# Side-chain swaps in a nanobody against a Cucurbita RNA polymerase subunit

The target is DNA-directed RNA polymerases II and V subunit 8A-like, from Cucurbita.

Target sequence: MVELLFDDIFKIERLNPDGKKFDKVTRIEAKSEKFDMFMHLDINTEIYNLKEGEKFSMALAPTLNLDGTPDTGYFLQGNRKSLADRYEYVMHGKLFRISESSGHGGKAEIDASFGGLLMMLKGDPSHCSKFELDQRLFLLIRKV

Starting nanobody, numbered sequentially along the chain: EVQLVESGGGLVQAGGSLRLSCVASGITVSESFLAWYRQPPGNERDWVATIYESFIDYADSVKGRFTVSRDNAKNTLYLQMNSLEPEDTATYYCWDGFKWIWGQGTLVTVSS

Backbone model:
Amino acid sequence: MVELLFDDIFKIERLNPDGKKFDKVTRIEAKSEKFDMFMHLDINTEIYNLKEGEKFSMALAPTLNLDGTPDTGYFLQGNRKSLADRYEYVMHGKLFRISESSGHGGKAEIDASFGGLLMMLKGDPSHCSKFELDQRLFLLIRKV
Amino acid sequence: EVQLVESGGGLVQAGGSLRLSCVASGITVSESFLAWYRQPPGNERDWVATIYESFIDYADSVKGRFTVSRDNAKNTLYLQMNSLEPEDTATYYCWDGFKWIWGQGTLVTVSS
């Protein structure tokens, strides 16, 4: 079984918090239940609708292969089991920033790009230890 | 107030080249998450390229033909487009992903 970089349940607090509307894309603000992480996430909502107050499970994984082997970039149609089969929405991207704030209650910030769509994940550094700069990763969502 | 202004679009023959510019004000391009998108006629906006500090990424359809860059002294984002194809015909937008700001767009038409 592939080891996940992150796995938690998020509750959507706000949609499009700046009041701006963009065709087919929604920016959500969410907080996680297990690790108390704060997240901004851009979602392609053309085919995957999320609403304020809804909860979703989100995983970050280095590969879709269930045995944890690296992703080769293609699939045999109809014959492959993948982590994506367990989720409803999947994006592939790259981690471009890991930072920590100093001071009281210091926080780690993880930033990734899925094409032009952004994720910012912020919280206690102890929950962010598996991330590596420039790694490719998958973001996987299902409603709960 | 943040503004992004694209320019450099126009009519070009297939195989040709164009360089698009996006002049920014109200942000510093060297510290910003910036991207190019394009909207083909009658279609949705598609991601083209992203630049943030040393991080650069491209859509597969443009990799090897397009180059994103910036000039920090001019606070300007560029998209160099080479080996243009008719399928590259679109309105091109620059995008600031931290501020959620689009430019107005510049039209590129590639004739066969």
């Amino acid at each position: 079984m592939v080891e996940l970089l992150f796995d938690d349940i998020f509750k959507i607090e706000r949609l499009n918090p700046d009041g701006k509307k963009f065709d087919k894309v929604t920016r959500i603000e969410a907080k996680s239940e297990k690790f108390d992480m704060f997240m901004h996430l851009d979602i392609n909502t053309e085919i995957y609708n999320l609403k304020e107050g809804e909860k979703f499970s989100m995983a970050l994984a280095p590969t879709l292969n269930l045995d944890g082997t690296p992703d080769t970039g293609y699939f045999l149609q109809g014959n492959r089991k993948s982590l994506a089969d367990r989720y409803e929405y999947v994006m592939h991207g790259k981690l471009f920033r890991i930072s920590e704030s100093s001071g009281h209650g210091g926080k780690a910030e993880i930033d990734a790009s899925f094409g032009g769509l952004l994720m910012m994940l912020k919280g206690d550094p102890s929950h962010c230890s598996k991330f590596e700069l420039d790694q490719r990763l998958f973001l996987l969502i299902r409603k709960v | 107030e943040v503004q992004l202004v694209e320019s450099g679009g126009g009519l070009v023959q297939a195989g040709g080249s164009l360089r698009l510019s996006c002049v920014a004000s109200g942000i510093t391009v060297s510290e910003s998450f910036l991207a190019w998108y394009r909207q083909p006629p009658g279609n949705e906006r598609d991601w083209v390229a992203t630049i943030y500090e040393s991080f650069i990424d491209y859509a597969d359809s443009v990799k090897g033909r397009f180059t994103v860059s910036r000039d920090n002294a001019k606070n300007t984002l560029y998209l160099q487009m080479n080996s243009l194809e008719p399928e590259d015909t679109a309105t091109y937008y620059c995008w600031d992903g931290f501020k959620w700001i689009w430019g107005q767009g510049t039209l590129v038409t590639v004739s066969s």

All structures and outcomes here are computed, with each swap judged by a predicted interface score and nothing measured in a lab.

## Step 1: D to W at position 57, F to Y at position 98

The variant is far inferior to the starting sequence by the score. Binder D57, in CDR2, forms a salt bridge with target R136, while binder F98, in CDR3, rests on target L118. Tryptophan cannot supply that charge, but the variant has no reliable pose to show which swap matters. The start remains the parent sequence.

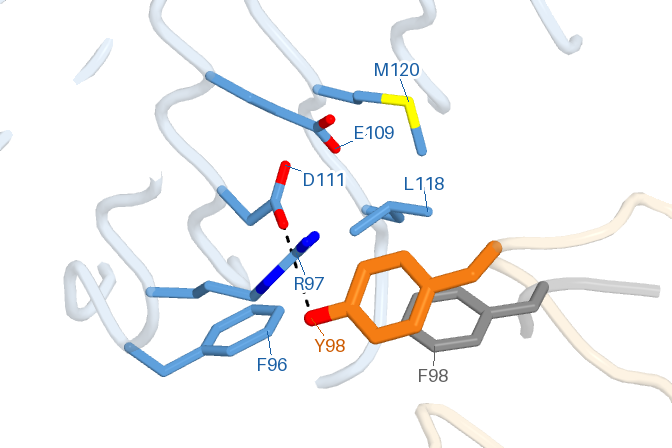
F to Y at position 98 near target D111, L118 and M120, with the old side chain gray, the new one orange and target residues blue. Throughout, dashed lines are the polar contacts of just the one model drawn; the description keeps to bonds found in a majority of the models.

## Step 2: F to W at position 55, F to Y at position 98

This pair is superior by the score and becomes the parent sequence. In CDR2, binder W55 keeps the packing on target K94, F96 and S113 and adds a hydrogen bond to D134. Binder Y98 retains target L118, reaches M120 and hydrogen-bonds to D111. Both rings now offer a donor to an acidic residue, which may outweigh the loss of binder D57's salt bridge.

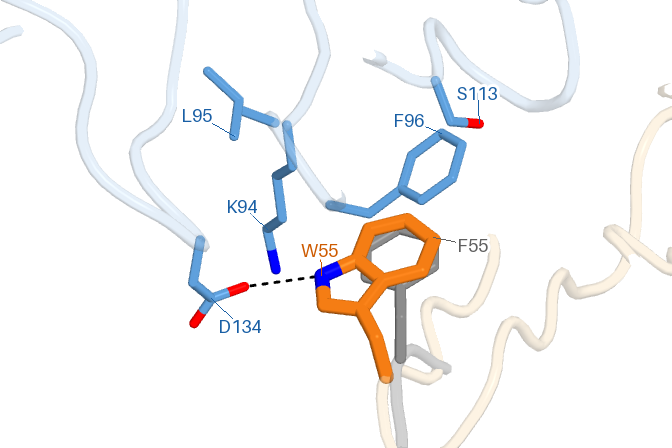
F to W at position 55 among target K94, F96, S113 and D134.

## Step 3: T to A at position 50, Y to F at position 52

The score rates these CDR2 swaps superior, and both carry forward. Binder T50 only grazes target S113 and G116, and alanine makes no lasting contact. Binder F52 gives up tyrosine's hydrogen bond to target R97 but still lies against F96 and R97. The hydroxyl seems dispensable, though the contacts do not clearly explain the gain.

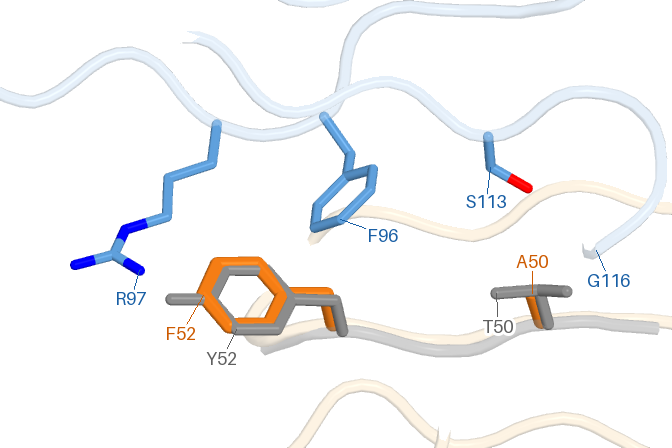
T to A at position 50 and Y to F at position 52 near target F96, R97, S113 and G116.

## Step 4: F to V at position 52, Y to V at position 98

By the score, the result is far inferior, so the parent sequence stays. Binder V52 touches target F96 but no longer packs on R97. Binder V98 trades contacts with target F96, M120 and D111 for a backbone hydrogen bond to R27. Two short side chains probably cover too little surface.

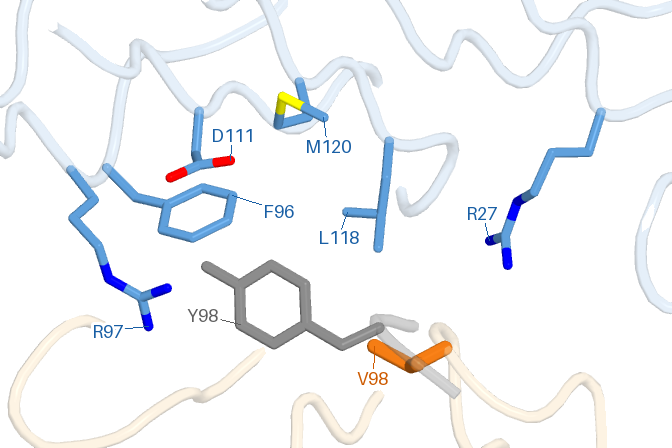
Y to V at position 98 near target R27, F96, D111 and M120.

## Step 5: W to L at position 55, Y to P at position 98

These swaps prove far inferior by the score and are dropped. Binder L55 packs on target F96, L133 and D134, but loses tryptophan's hydrogen bonds to D134 and the L95 backbone. Binder P98 touches only target L118. Neither new side chain can donate a hydrogen bond, a plausible cost.

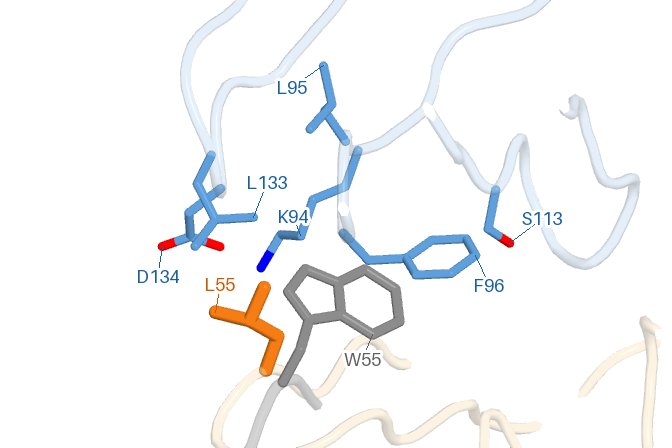
W to L at position 55 near target L95, F96, L133 and D134.

## Step 6: W to L at position 55, G to E at position 97

The score finds this variant far inferior, and it is discarded. No dependable pose emerges. Leucine removes binder W55's hydrogen-bonding ability, while glutamate may crowd CDR3, where the backbone of binder G97 bonds to target R27.

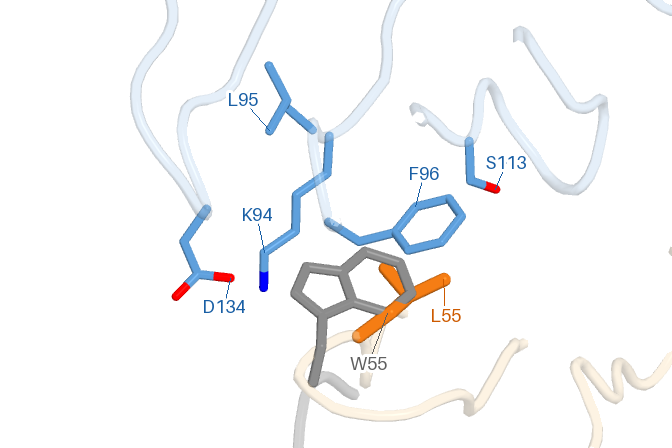
W to L at position 55 with target K94, L95, F96 and D134.

## Step 7: F to W at position 33, F to P at position 52

The pair is far inferior by the score and is not kept. Binder F33, in CDR1, sits on target F96, S113 and L118, and binder F52 also touches target F96. Enlarging one ring and removing the other could disrupt this cluster, but the variant's placement is too uncertain to tell.

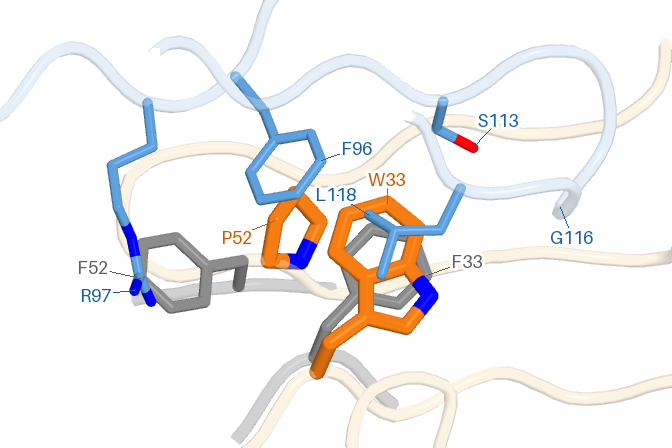
F to W at position 33 and F to P at position 52 near target F96, R97 and L118.

## Step 8: G to D at position 97, W to K at position 100

The parent sequence stands, as this variant is far inferior by the score and has no trustworthy pose. Binder W100, in CDR3, spreads across target K20, V25, R27 and D42. Lysine lacks that flat face and brings positive charge toward two basic residues. Aspartate may also restrict the backbone freedom of binder G97.

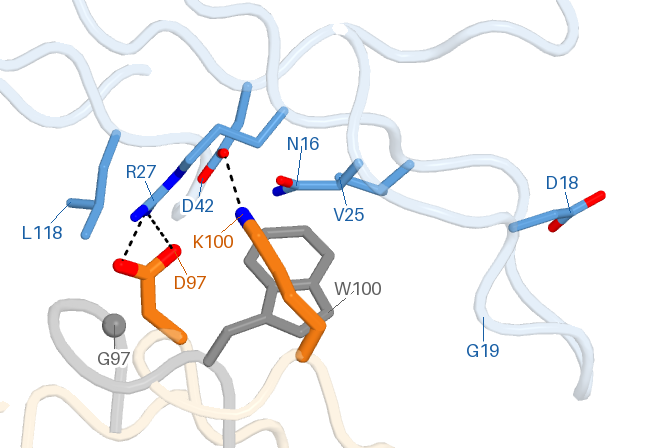
G to D at position 97 and W to K at position 100 near target V25, R27 and D42.

## Step 9: F to W at position 33, F to K at position 52

Judged by the score, this combination is far inferior and is set aside. Binder W33 keeps phenylalanine's contacts and adds target G116. Binder K52 retains target F96 but loses R97, perhaps through charge repulsion. An extra contact does not guarantee a better design.

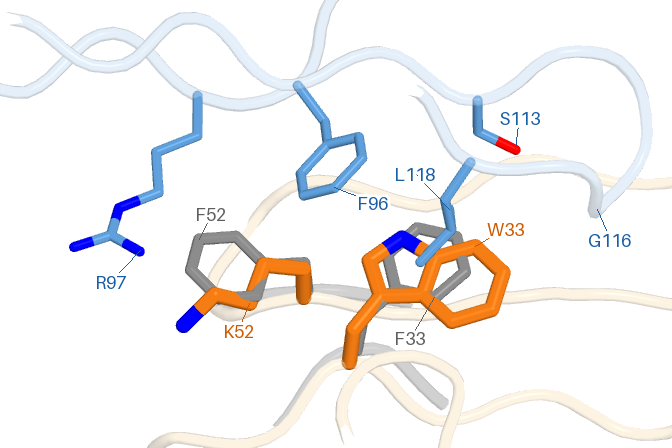
F to W at position 33 and F to K at position 52 near target F96, R97 and G116.

## Step 10: D to F at position 57, W to Y at position 100

The outcome is far inferior by the score, leaving the parent sequence in place. Phenylalanine cannot form the salt bridge that binder D57 now makes with target K94, and tyrosine offers less surface than binder W100. Without a credible pose, either remains a possible cause.

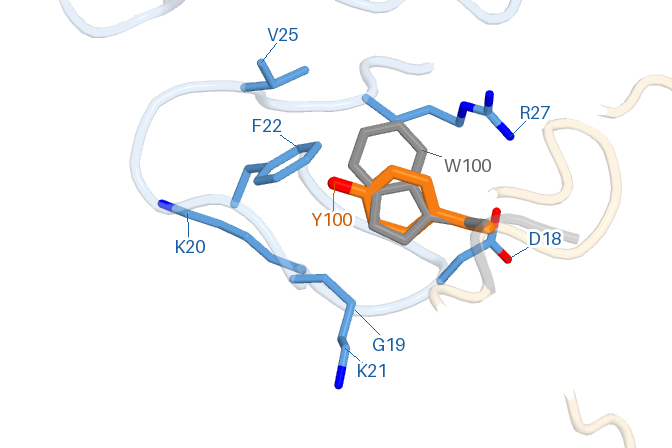
W to Y at position 100, overlaid on the parent's pose, near target K20, F22, V25 and R27.

## Step 11: F to M at position 52, Y to D at position 98

The score marks these swaps as far inferior, and neither is retained. The prediction settles on no clear pose. Methionine removes the binder's ring from target F96 and R97, while aspartate replaces a donor to target D111 with a charge that could repel it.

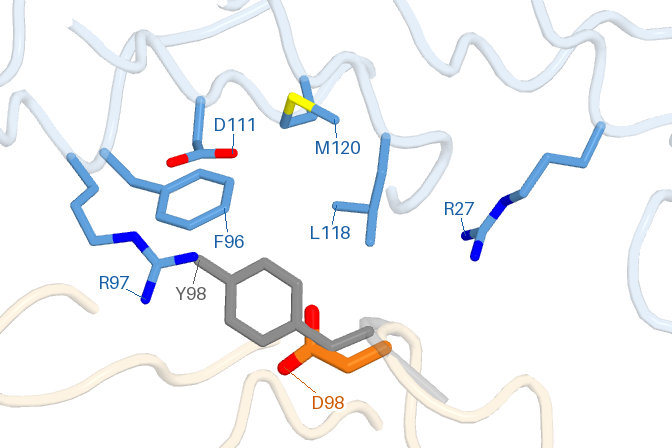
Y to D at position 98 near target F96, D111 and M120.

## Step 12: F to P at position 52, G to R at position 97

This variant is far inferior by the score and is abandoned, with no reliable placement on the target. Proline removes the ring of binder F52 and may distort CDR2. Arginine adds bulk and positive charge where the binder's backbone meets target R27, itself positive.

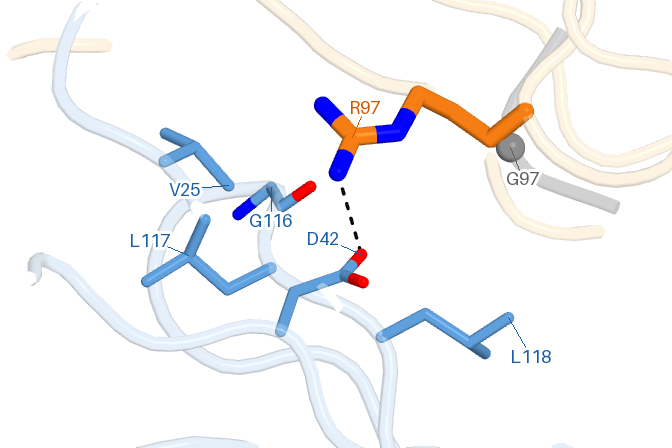
G to R at position 97 near target V25, D42 and L118.

## Step 13: F to M at position 33, Y to R at position 98

The result is far inferior to the parent sequence by the score and is dropped. Binder M33 holds target F96 and L118 but loses S113. Binder R98 gives up packing on target F96 and M120, forming salt bridges with E109 and D111 while approaching the positive R97. Repulsion or the lost rings may outweigh those bridges.

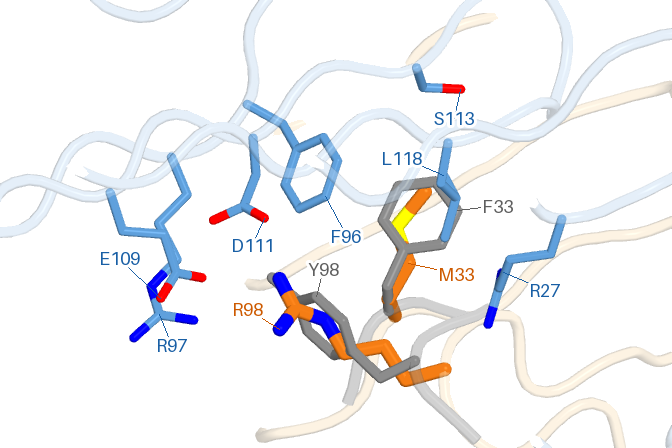
F to M at position 33 and Y to R at position 98 near target R97, E109, D111 and S113.

## Step 14: W to R at position 55, W to T at position 100

By the score, this pair is far inferior, and the parent sequence is unchanged. The pose is unresolved. The binder loses large rings from two patches, one around target K94 and F96 and one around V25 and R27, which probably removes too much packing.

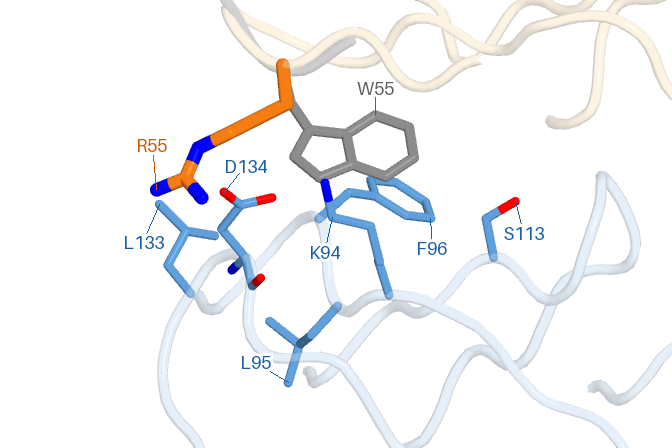
W to R at position 55, overlaid on the parent's pose, near target K94, F96 and D134.

## Step 15: W to H at position 95, Y to K at position 98

These CDR3 swaps are superior by the score and give the new parent sequence. Binder W95 packs on target G116 and L118, whereas histidine has no persistent contact. Binder K98 exchanges contacts with target F96, M120 and D111 for a backbone hydrogen bond to R27, and binder D57 regains its salt bridge to target R136. The contacts leave the gain unexplained: the same backbone bond appears in step 4, and the same bridge in steps 5 and 9.

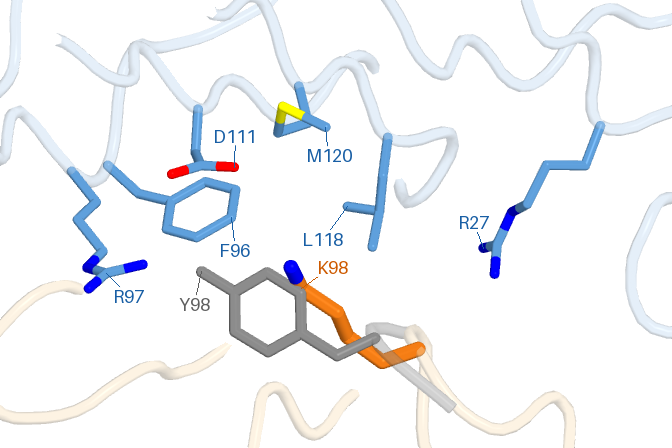
Y to K at position 98 near target R27, F96, D111 and M120.

## Step 16: F to N at position 52, I to T at position 101

The score rates this variant far inferior, so it is not adopted. Binder N52 keeps target F96 but loses R97, and binder W55 loses its hold on target D134. At CDR3 position 101, both side chains merely brush target K20, making the missing ring the likelier cause.

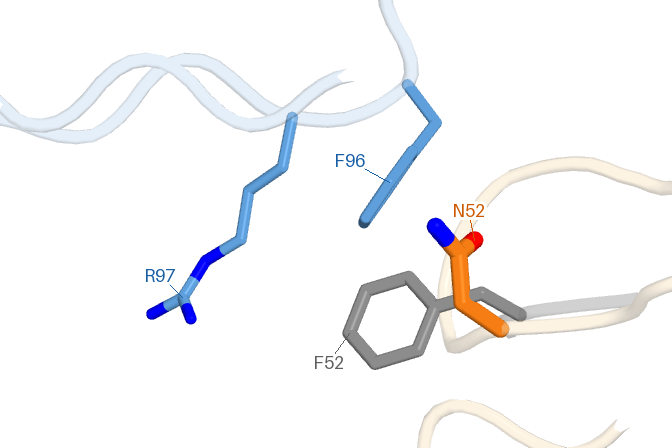
F to N at position 52 beside target F96 and R97.

## The final design and what the target wants

The best design comes from step 15 and is far superior to the start by the score, with a confidently predicted interface. It carries A50, F52, W55, H95 and K98.

Final sequence: EVQLVESGGGLVQAGGSLRLSCVASGITVSESFLAWYRQPPGNERDWVAAIFESWIDYADSVKGRFTVSRDNAKNTLYLQMNSLEPEDTATYYCHDGKKWIWGQGTLVTVSS

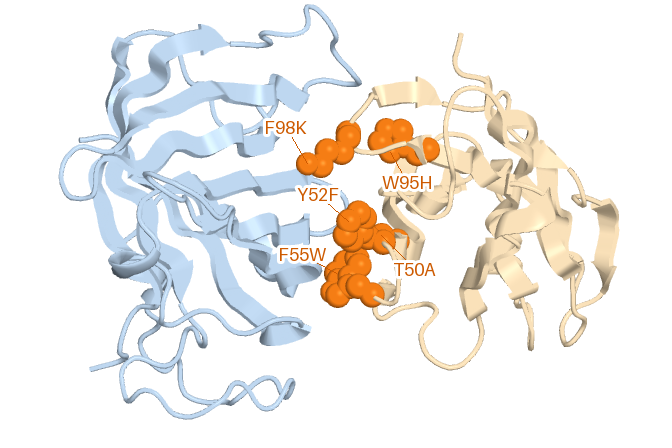
The final complex, with the target pale blue, the binder pale orange and side chains that differ from the start as orange spheres.

The predictions favor an aromatic cluster around target F96. Binder F33 also covers target S113 and L118, binder F52 lies against target R97, and binder W55 combines broad packing with hydrogen bonds to target D134 and the L95 backbone. Nearby, the acidic binder D57 pairs with target R136, and framework W47 rests on target G115 and G116.

On a second patch, the predictions favor binder W100 against target F22, V25 and R27, with framework W102 also on F22. The backbone of binder G97, K98 and K99 supplies hydrogen bonds to target R27 and K20. Binder positions 50 and 95 need no steady contact, and position 98 accepts lysine, at least alongside H95.

The predictions argue against nonaromatic residues at binder position 52, any side chain at 97, aromatic replacements for D57, and giving up F33, W55 or W100. Because every step pairs two swaps, these preferences are inferred from patterns across variants.